The target is a bacterial J domain-containing protein.

Target sequence: MASAPIDPLEINALARIMDELDYYQLLNLVPGASTAEVRKAFHASSRDFHPDANRELESPLREQCGRISKRITEAYCVLRDARRRKAYDTKLADSNSLRIQLAEARNSHDEQRRTERSGATAQGRQFHGKAESDLKAGNLAGAIQNIQMALTFEGGNTGFKAMLEELRERQKAES

Starting nanobody, numbered sequentially along the chain: EVQLVESGGGLVQAGGSLRLSCVASGITSSLFNLAWYRQPPGNERDWVATIGVNLEIYADSVKGRFTVSRDNAKNTLYLQMNSLEPEDTATYYCWDRFNNIWGQGTLVTVSS

Backbone model:
């Protein structure tokens, strides 16, 4: 019996992430896999996405199978050749280092946004929270006083400064 | 020859947890291409999760609740199922795509 047809849900899940996968992940191989292991993995994966195994699928899913099959073939062509694999492995190692650095930069950015939005100190967060409660209650003057207090603890907080300016303009317009 | 034996199924109340095991015997290289499927009563088998060497993917219906893992020393694939719902009631199978071998299944019943 030929390979069992792959579930449409798995096809879609793989298609959503396949551009982020390296060639070893695409073939389900450990880096350092032998040429024989690469060939065996390629044949198994190729049968899963082969048009004959998936001809009962509707067109969008068949197109995704084609995309996946193309990526699997690309992985095989690189990993089966010693020179191409060596070049790929070097590039992959550099790319993994870059992904780690980007993740660290994103975490720092997210922390900065949280600090700007609600405060970096316990006191800044407390008075910002009070200002927001005052706004929900319609107490514009109270909100201004509380955000001014937050700024005494965090004088450089650009989010608090922006909020204060907005509230003062609103107060002026209401007068 | 690879043989797969599932275990750990049973009756559990909604919101509960179970851990399923799939013990593989035979050639260990087959553990690279294992997946969990389930067959609800009266329905076809549905994909649940796939585990590769450095890749885990899940069906949307179980993402965040189920975790697949592997213990290579024991040749065992696990499926940790948390926050179980009645819709998770099914016979659960492990599948070796590489060798096209299925286990016999283990029944999970989630009571409302």
């Amino acid at each position: 019996m030929a390979s069992a047809p792959i579930d449409p849900l798995e096809i879609n899940a793989l298609a959503r992430i396949m551009d982020e996968l390296d060639y070893y992940q695409l073939l389900n191989l450990v880096p350092g896999a032998s040429t024989a292991e690469v060939r065996k993995a390629f044949h198994a994966s190729s049968r899963d996405f082969h048009p004959d195994a998936n001809r009962e699928l509707e067109s969008p899913l068949r197109e995704q199978c084609g995309r996946i099959s193309k990526r699997i073939t690309e992985a095989y062509c690189v990993l089966r050749d010693a020179r191409r694999r060596k070049a790929y492995d070097t590039k992959l190692a550099d790319s993994n280092s870059l992904r780690i650095q980007l993740a660290e930069a994103r975490n720092s950015h997210d922390e900065q946004r949280r600090t700007e939005r609600s405060g970096a100190t316990a006191q800044g967060r407390q008075f910002h929270g009070k200002a927001e409660s005052d706004l929900k209650a319609g107490n514009l003057a109270g909100a201004i006083q509380n955000i001014q207090m937050a700024l005494t603890f965090e004088g450089g907080n650009t989010g608090f400064k922006a909020m204060l300016e907005e509230l003062r303009e609103r107060q002026k317009a209401e007068s | 020859e690879v043989q797969l034996v599932e275990s750990g199924g049973g009756l559990v109340q909604a919101g509960g947890s179970l851990r399923l095991s799939c013990v593989a015997s035979g050639i260990t290289s087959s553990l690279f291409n294992l997946a969990w499927y389930r067959q609800p009563p009266g329905n076809e088998r549905d994909w649940v999760a796939t585990i590769g060497v450095n890749l885990e993917i899940y069906a949307d219906s179980v993402k965040g609740r189920f975790t697949v893992s592997r213990d290579n020393a024991k040749n065992t694939l696990y499926l940790q199922m948390n926050s179980l719902e009645p819709e998770d009631t099914a016979t659960y199978y492990c599948w070796d795509r590489f060798n096209n071998i299925w286990g016999q299944g283990t029944l999970v019943t989630v009571s409302s």

Every structure and every effect described here comes from computational prediction rather than measurement.

The T50D form of the binder is predicted to grip the target far less tightly. T50, in CDR2, hydrogen bonds to the target's E10, while the variant has no reliable pose. Aspartate would put one negative charge against another, a likely source of repulsion. The starting design remains the incumbent, the best so far.

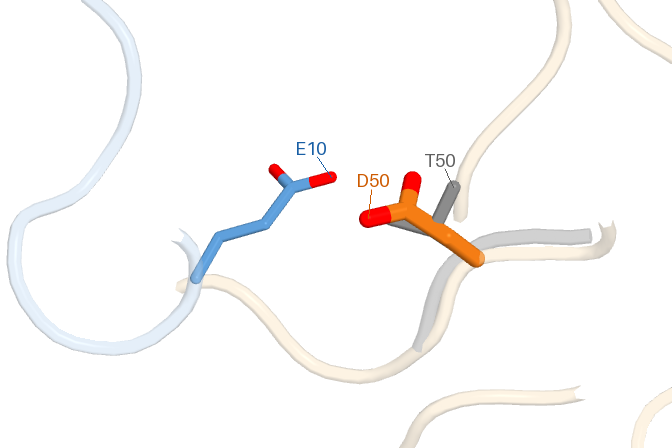
T50D on the earlier pose near E10, with the old side chain gray, the new one orange and target residues blue. Each close-up shows one of several predicted models, with close polar atoms joined by dashes; the text follows the consensus of the predictions, so the two can differ.

Against the incumbent, R97Q is predicted to be far worse. This CDR3 arginine forms salt bridges with the target's E10 and D48. Glutamine is polar but neutral, which probably explains why the variant cannot be placed with confidence.

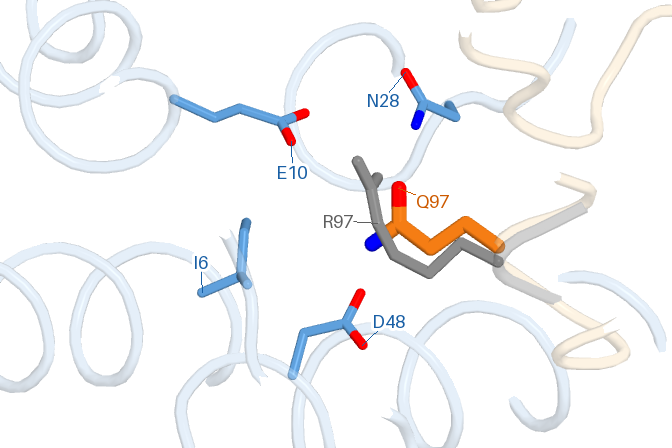
R97Q on the earlier pose, with target I6, E10, N28 and D48.

If N100L is introduced, binding is expected to weaken greatly. N100, in CDR3, only grazes the target's first residues, M1 to A4, yet leucine leaves the binding geometry uncertain. Such light contacts do not explain the loss.

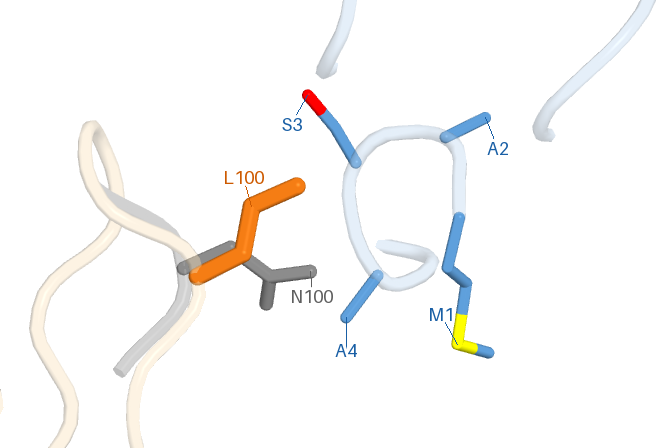
N100L on the earlier pose, with target M1 to A4.

In the G52L variant, the modelled interaction is about the same. G52, in CDR2, hardly reaches the target's N28. Leucine packs against it, but the binder's N54 loses its backbone hydrogen bond to target Q25. Gain and loss may cancel, and the incumbent stays.

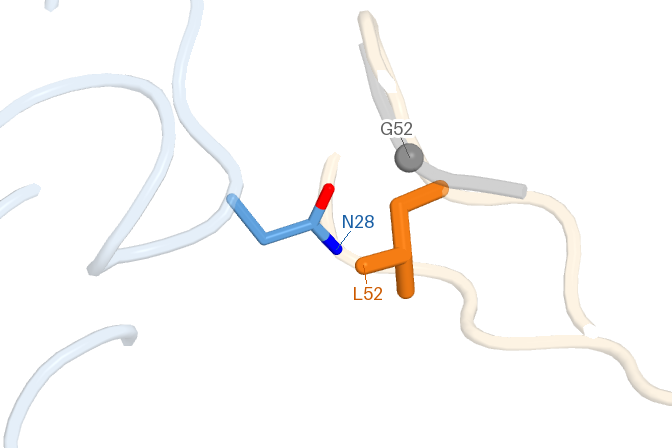
G52L beside target N28.

With L55G, predicted affinity falls. L55, in CDR2, rests against the target's L21, and no dependable pose emerges without it. Glycine removes that hydrophobic contact and may also loosen the loop.

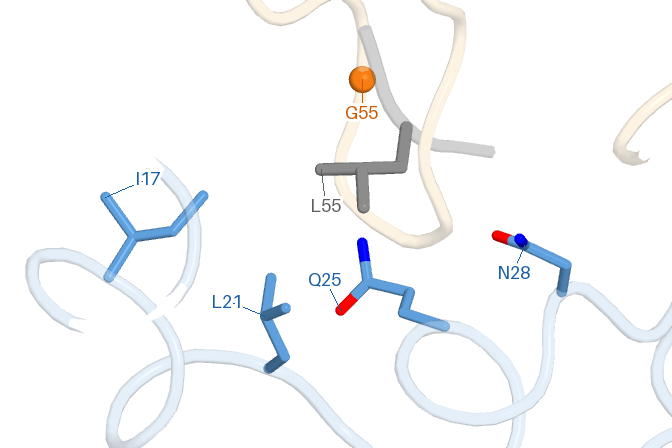
L55G on the earlier pose, with target I17, L21, Q25 and N28.

The G52D binder is expected to hold the target far more weakly. The glycine's slight contact with target N28 gives way to an unresolved arrangement. Since leucine is tolerated here, size alone is an unlikely cause; a carboxylate may sit poorly near the target's backbone carbonyls.

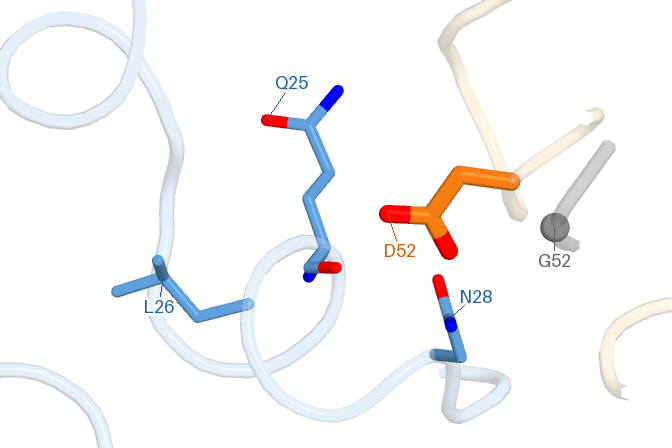
G52D on the earlier pose, with target Q25, L26 and N28.

V53T is computed to be worse than the incumbent. This CDR2 valine packs against L29 and V30 in a target loop, whereas the variant has no trustworthy pose. Threonine has nearly the same shape but trades a methyl for a hydroxyl, suggesting that the patch prefers a nonpolar partner.

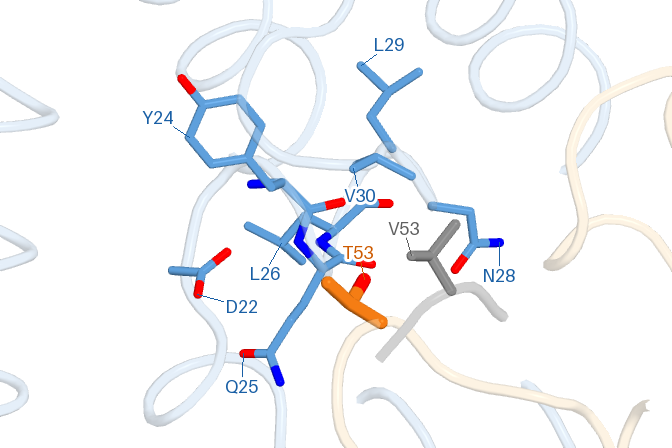
V53T on the earlier pose, with target residues including N28, L29 and V30.

Introducing T50N is expected to weaken binding sharply. Threonine's hydrogen bond to target E10 has no identifiable replacement, as the pose becomes uncertain. Asparagine is neutral and can donate hydrogen bonds, so repulsion cannot be the whole story at this position. Threonine's particular shape and reach probably matter.

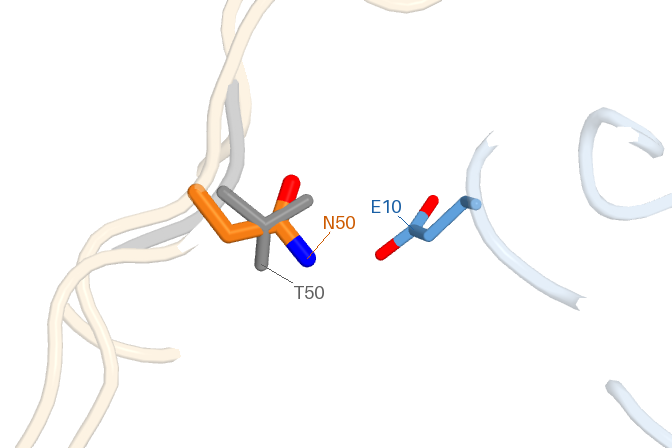
T50N on the earlier pose, with target E10.

In the N33R variant, the predicted interaction is strengthened. N33, in CDR1, hydrogen bonds to target N28. Arginine instead forms a salt bridge with target D48, and the binder shifts its pose. A long, positive side chain plausibly suits this acidic helix residue, though the shift may contribute too. This variant becomes the incumbent.

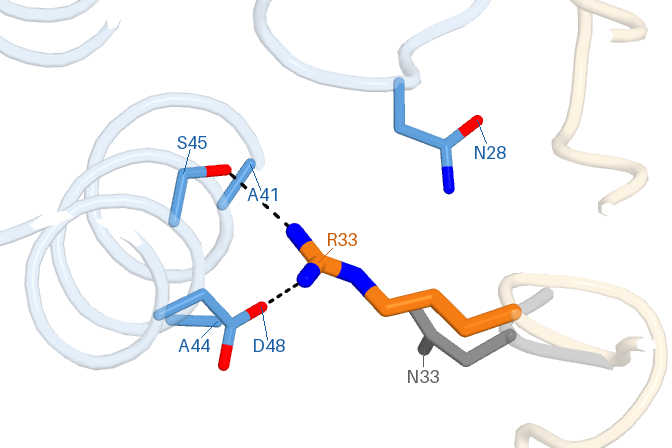
N33R with the old binder laid onto the new pose, near target residues including N28 and D48.

With G52V added, modelled affinity drops. Glycine's faint contact with target N28 is replaced by no clear binding mode. Unlike leucine, valine branches right next to the backbone, which may crowd the loop.

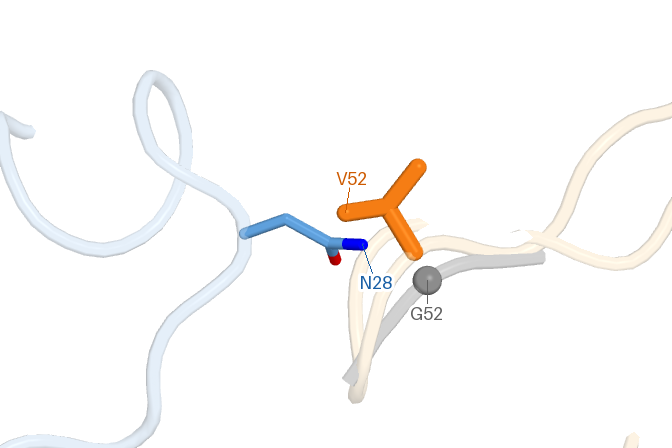
G52V on the earlier pose, with target N28.

The Y58Q form is predicted to grip the target about as tightly. Both side chains at this CDR2 position merely brush target A13, so the aromatic ring seems dispensable. Elsewhere, the binder's I57 gains packing on A13, while its K63 comes near the like-charged target R16. The substitution is not kept.

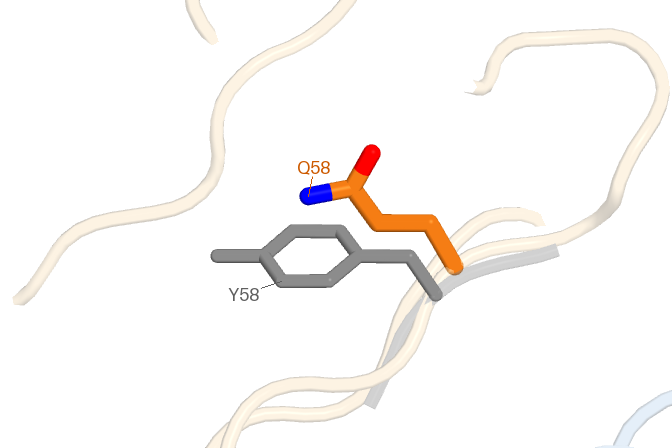
Y58Q, with no target residue close enough to draw.

Relative to the incumbent, R97M is computed to be far worse. Here R97 packs against target I6 and forms a salt bridge with E10; the variant cannot be confidently positioned. Methionine is long and flexible but uncharged, so hydrophobic reach apparently cannot stand in for the charged tip.

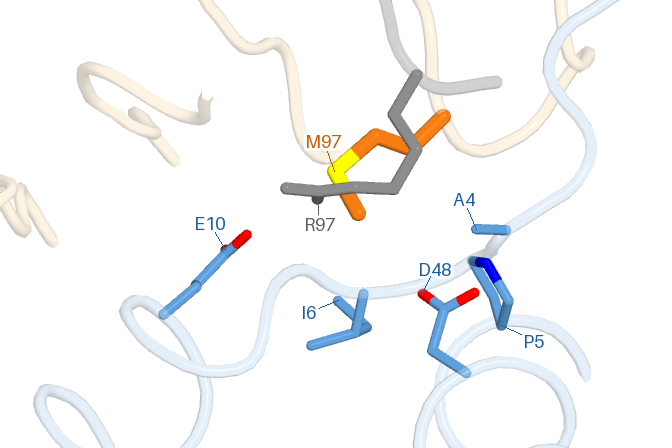
R97M among target A4, P5, I6, E10 and D48.

If L55R is introduced, binding is expected to weaken greatly. Leucine's packing on target L21 gives way to an unreliable pose. Arginine would bring a charge to a hydrophobic contact. Together with the glycine result, this suggests a need for nonpolar bulk.

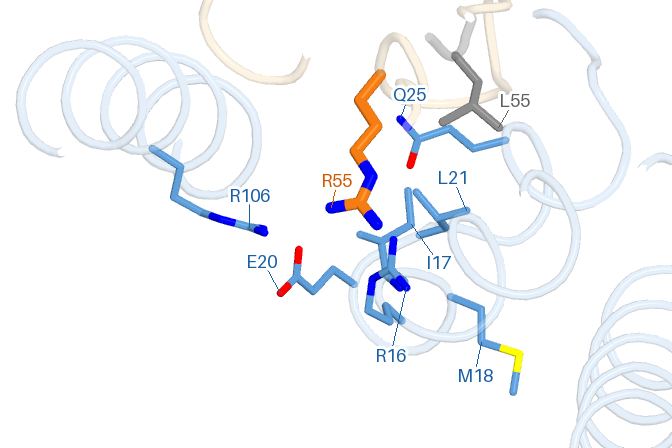
L55R on the earlier pose, with target residues including R16, I17 and L21.

In the N54R variant, the modelled interaction grows stronger. N54, in CDR2, makes a backbone hydrogen bond to target Q25. Arginine keeps it, adds a salt bridge to target D22 and packs against Q25 and P31, as the pose shifts. Both its charged tip and its long stem appear useful. The incumbent now carries N33R and N54R.

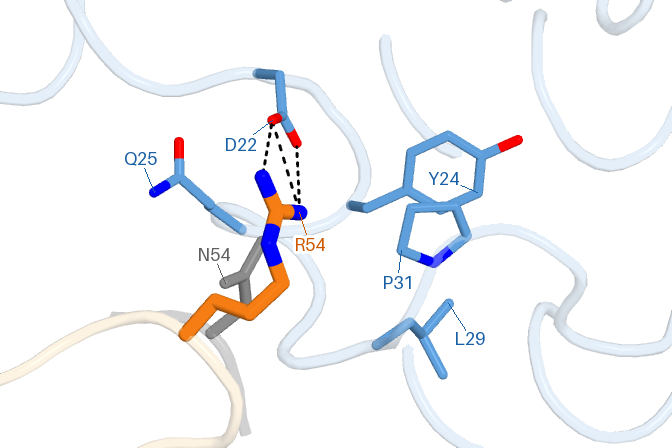
N54R with target D22, Y24, Q25, L29 and P31.

With T50R, predicted affinity falls. The hydrogen bond to target E10 becomes a salt bridge, and the pose moves. Complementary charge is therefore no guarantee of a gain: the larger side chain may force a poorer fit overall, consistent with this site favoring compact threonine.

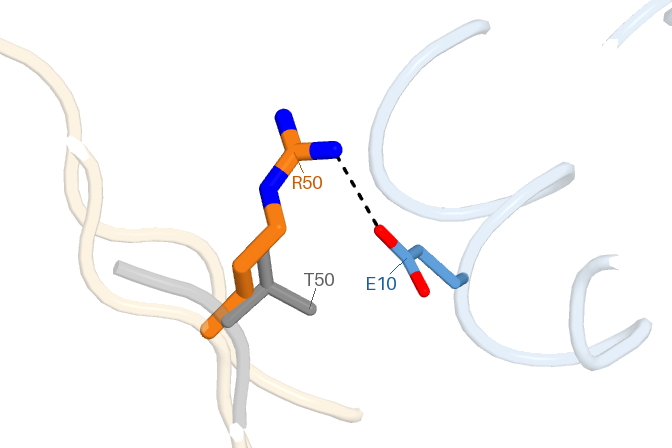
T50R beside target E10.

On this incumbent, the G52V form is predicted to grip the target far less tightly. Glycine still only grazes target N28, and valine again yields no credible pose. A loss in both backgrounds supports the idea that branching near the backbone fits badly here.

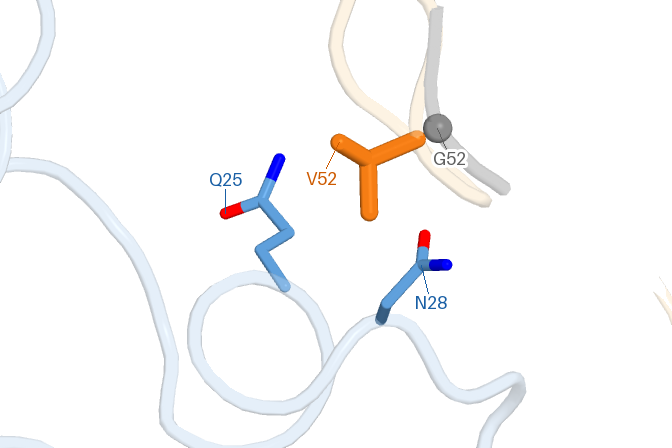
G52V on the earlier pose, with target Q25 and N28.

R97E is computed to be far worse than the incumbent. In this pose, R97 hydrogen bonds to the backbone of target A4, packs against I6 and forms a salt bridge with D48. Glutamate, which leaves the pose undetermined, would likely repel D48. Like glutamine and methionine, it lacks the positive charge this site seems to need.

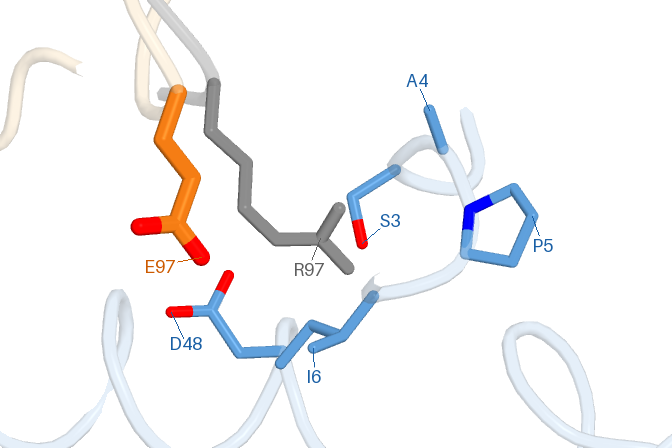
R97E on the earlier pose, with target S3 to I6 and D48.

If G52R is introduced, binding is expected to improve. Where glycine scarcely meets target N28, arginine packs against it and hydrogen bonds to the backbone of target Q25 and L26. The binder's L55 also gains packing on target I17, and its I57 on A13. Arginine's slender stem may avoid valine's crowding, while its tip offers hydrogen bond donors that leucine and aspartate lack. This variant becomes the incumbent.

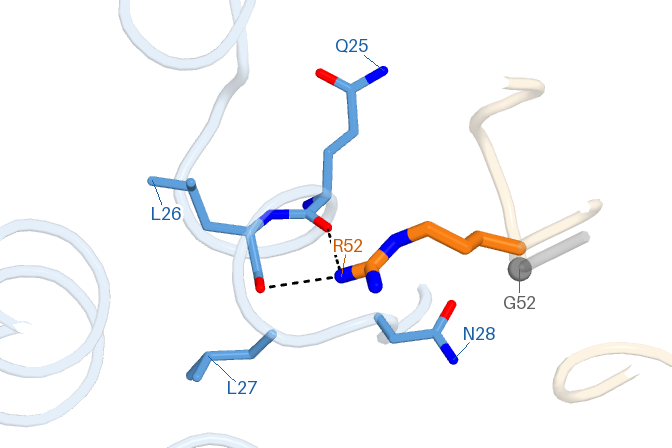
G52R with target Q25, L26, L27 and N28.

The best design overall combines N33R, N54R and G52R. It has a confidently modelled interface and is predicted to bind far better than the starting nanobody.

Its sequence is: EVQLVESGGGLVQAGGSLRLSCVASGITSSLFRLAWYRQPPGNERDWVATIRVRLEIYADSVKGRFTVSRDNAKNTLYLQMNSLEPEDTATYYCWDRFNNIWGQGTLVTVSS

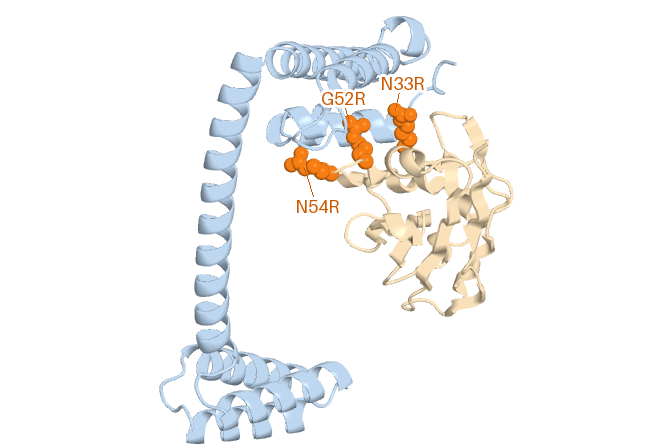
The whole final complex, with the target pale blue, the binder pale orange and the changed side chains as orange spheres.

The predictions favor a binder that meets this target's acidic side chains and exposed backbone with well-placed arginines. CDR2 carries much of the interface: R52 bonds to the backbone of target Q25 and L26, and R54 pairs with target D22. In CDR3, R97 engages target A4, I6 and D48. Arginine is also favored at binder position 33, although its salt bridge to D48 is not among the final design's contacts.

Around these charges, the predictions favor a small hydroxyl-bearing T50 facing target E10, and nonpolar side chains at V53, against target L29 and V30, and L55, against target I17 and L21. Other binder contacts are present but untested by substitution: W47 on target D7, L9, E10 and A13, I57 on A13 and L14, W95 on A4, and D60 paired with R16.

The changes to avoid in the binder are acidic residues at 50, 52 or 97, loss of the charge at 97, valine at 52, added polarity at 53 or 55, glycine at 55, asparagine at 50 and leucine at 100. Nor is arginine favored everywhere: at 50 and 55 it lowers predicted affinity, probably because those sites depend on a close fit or a hydrophobic surface.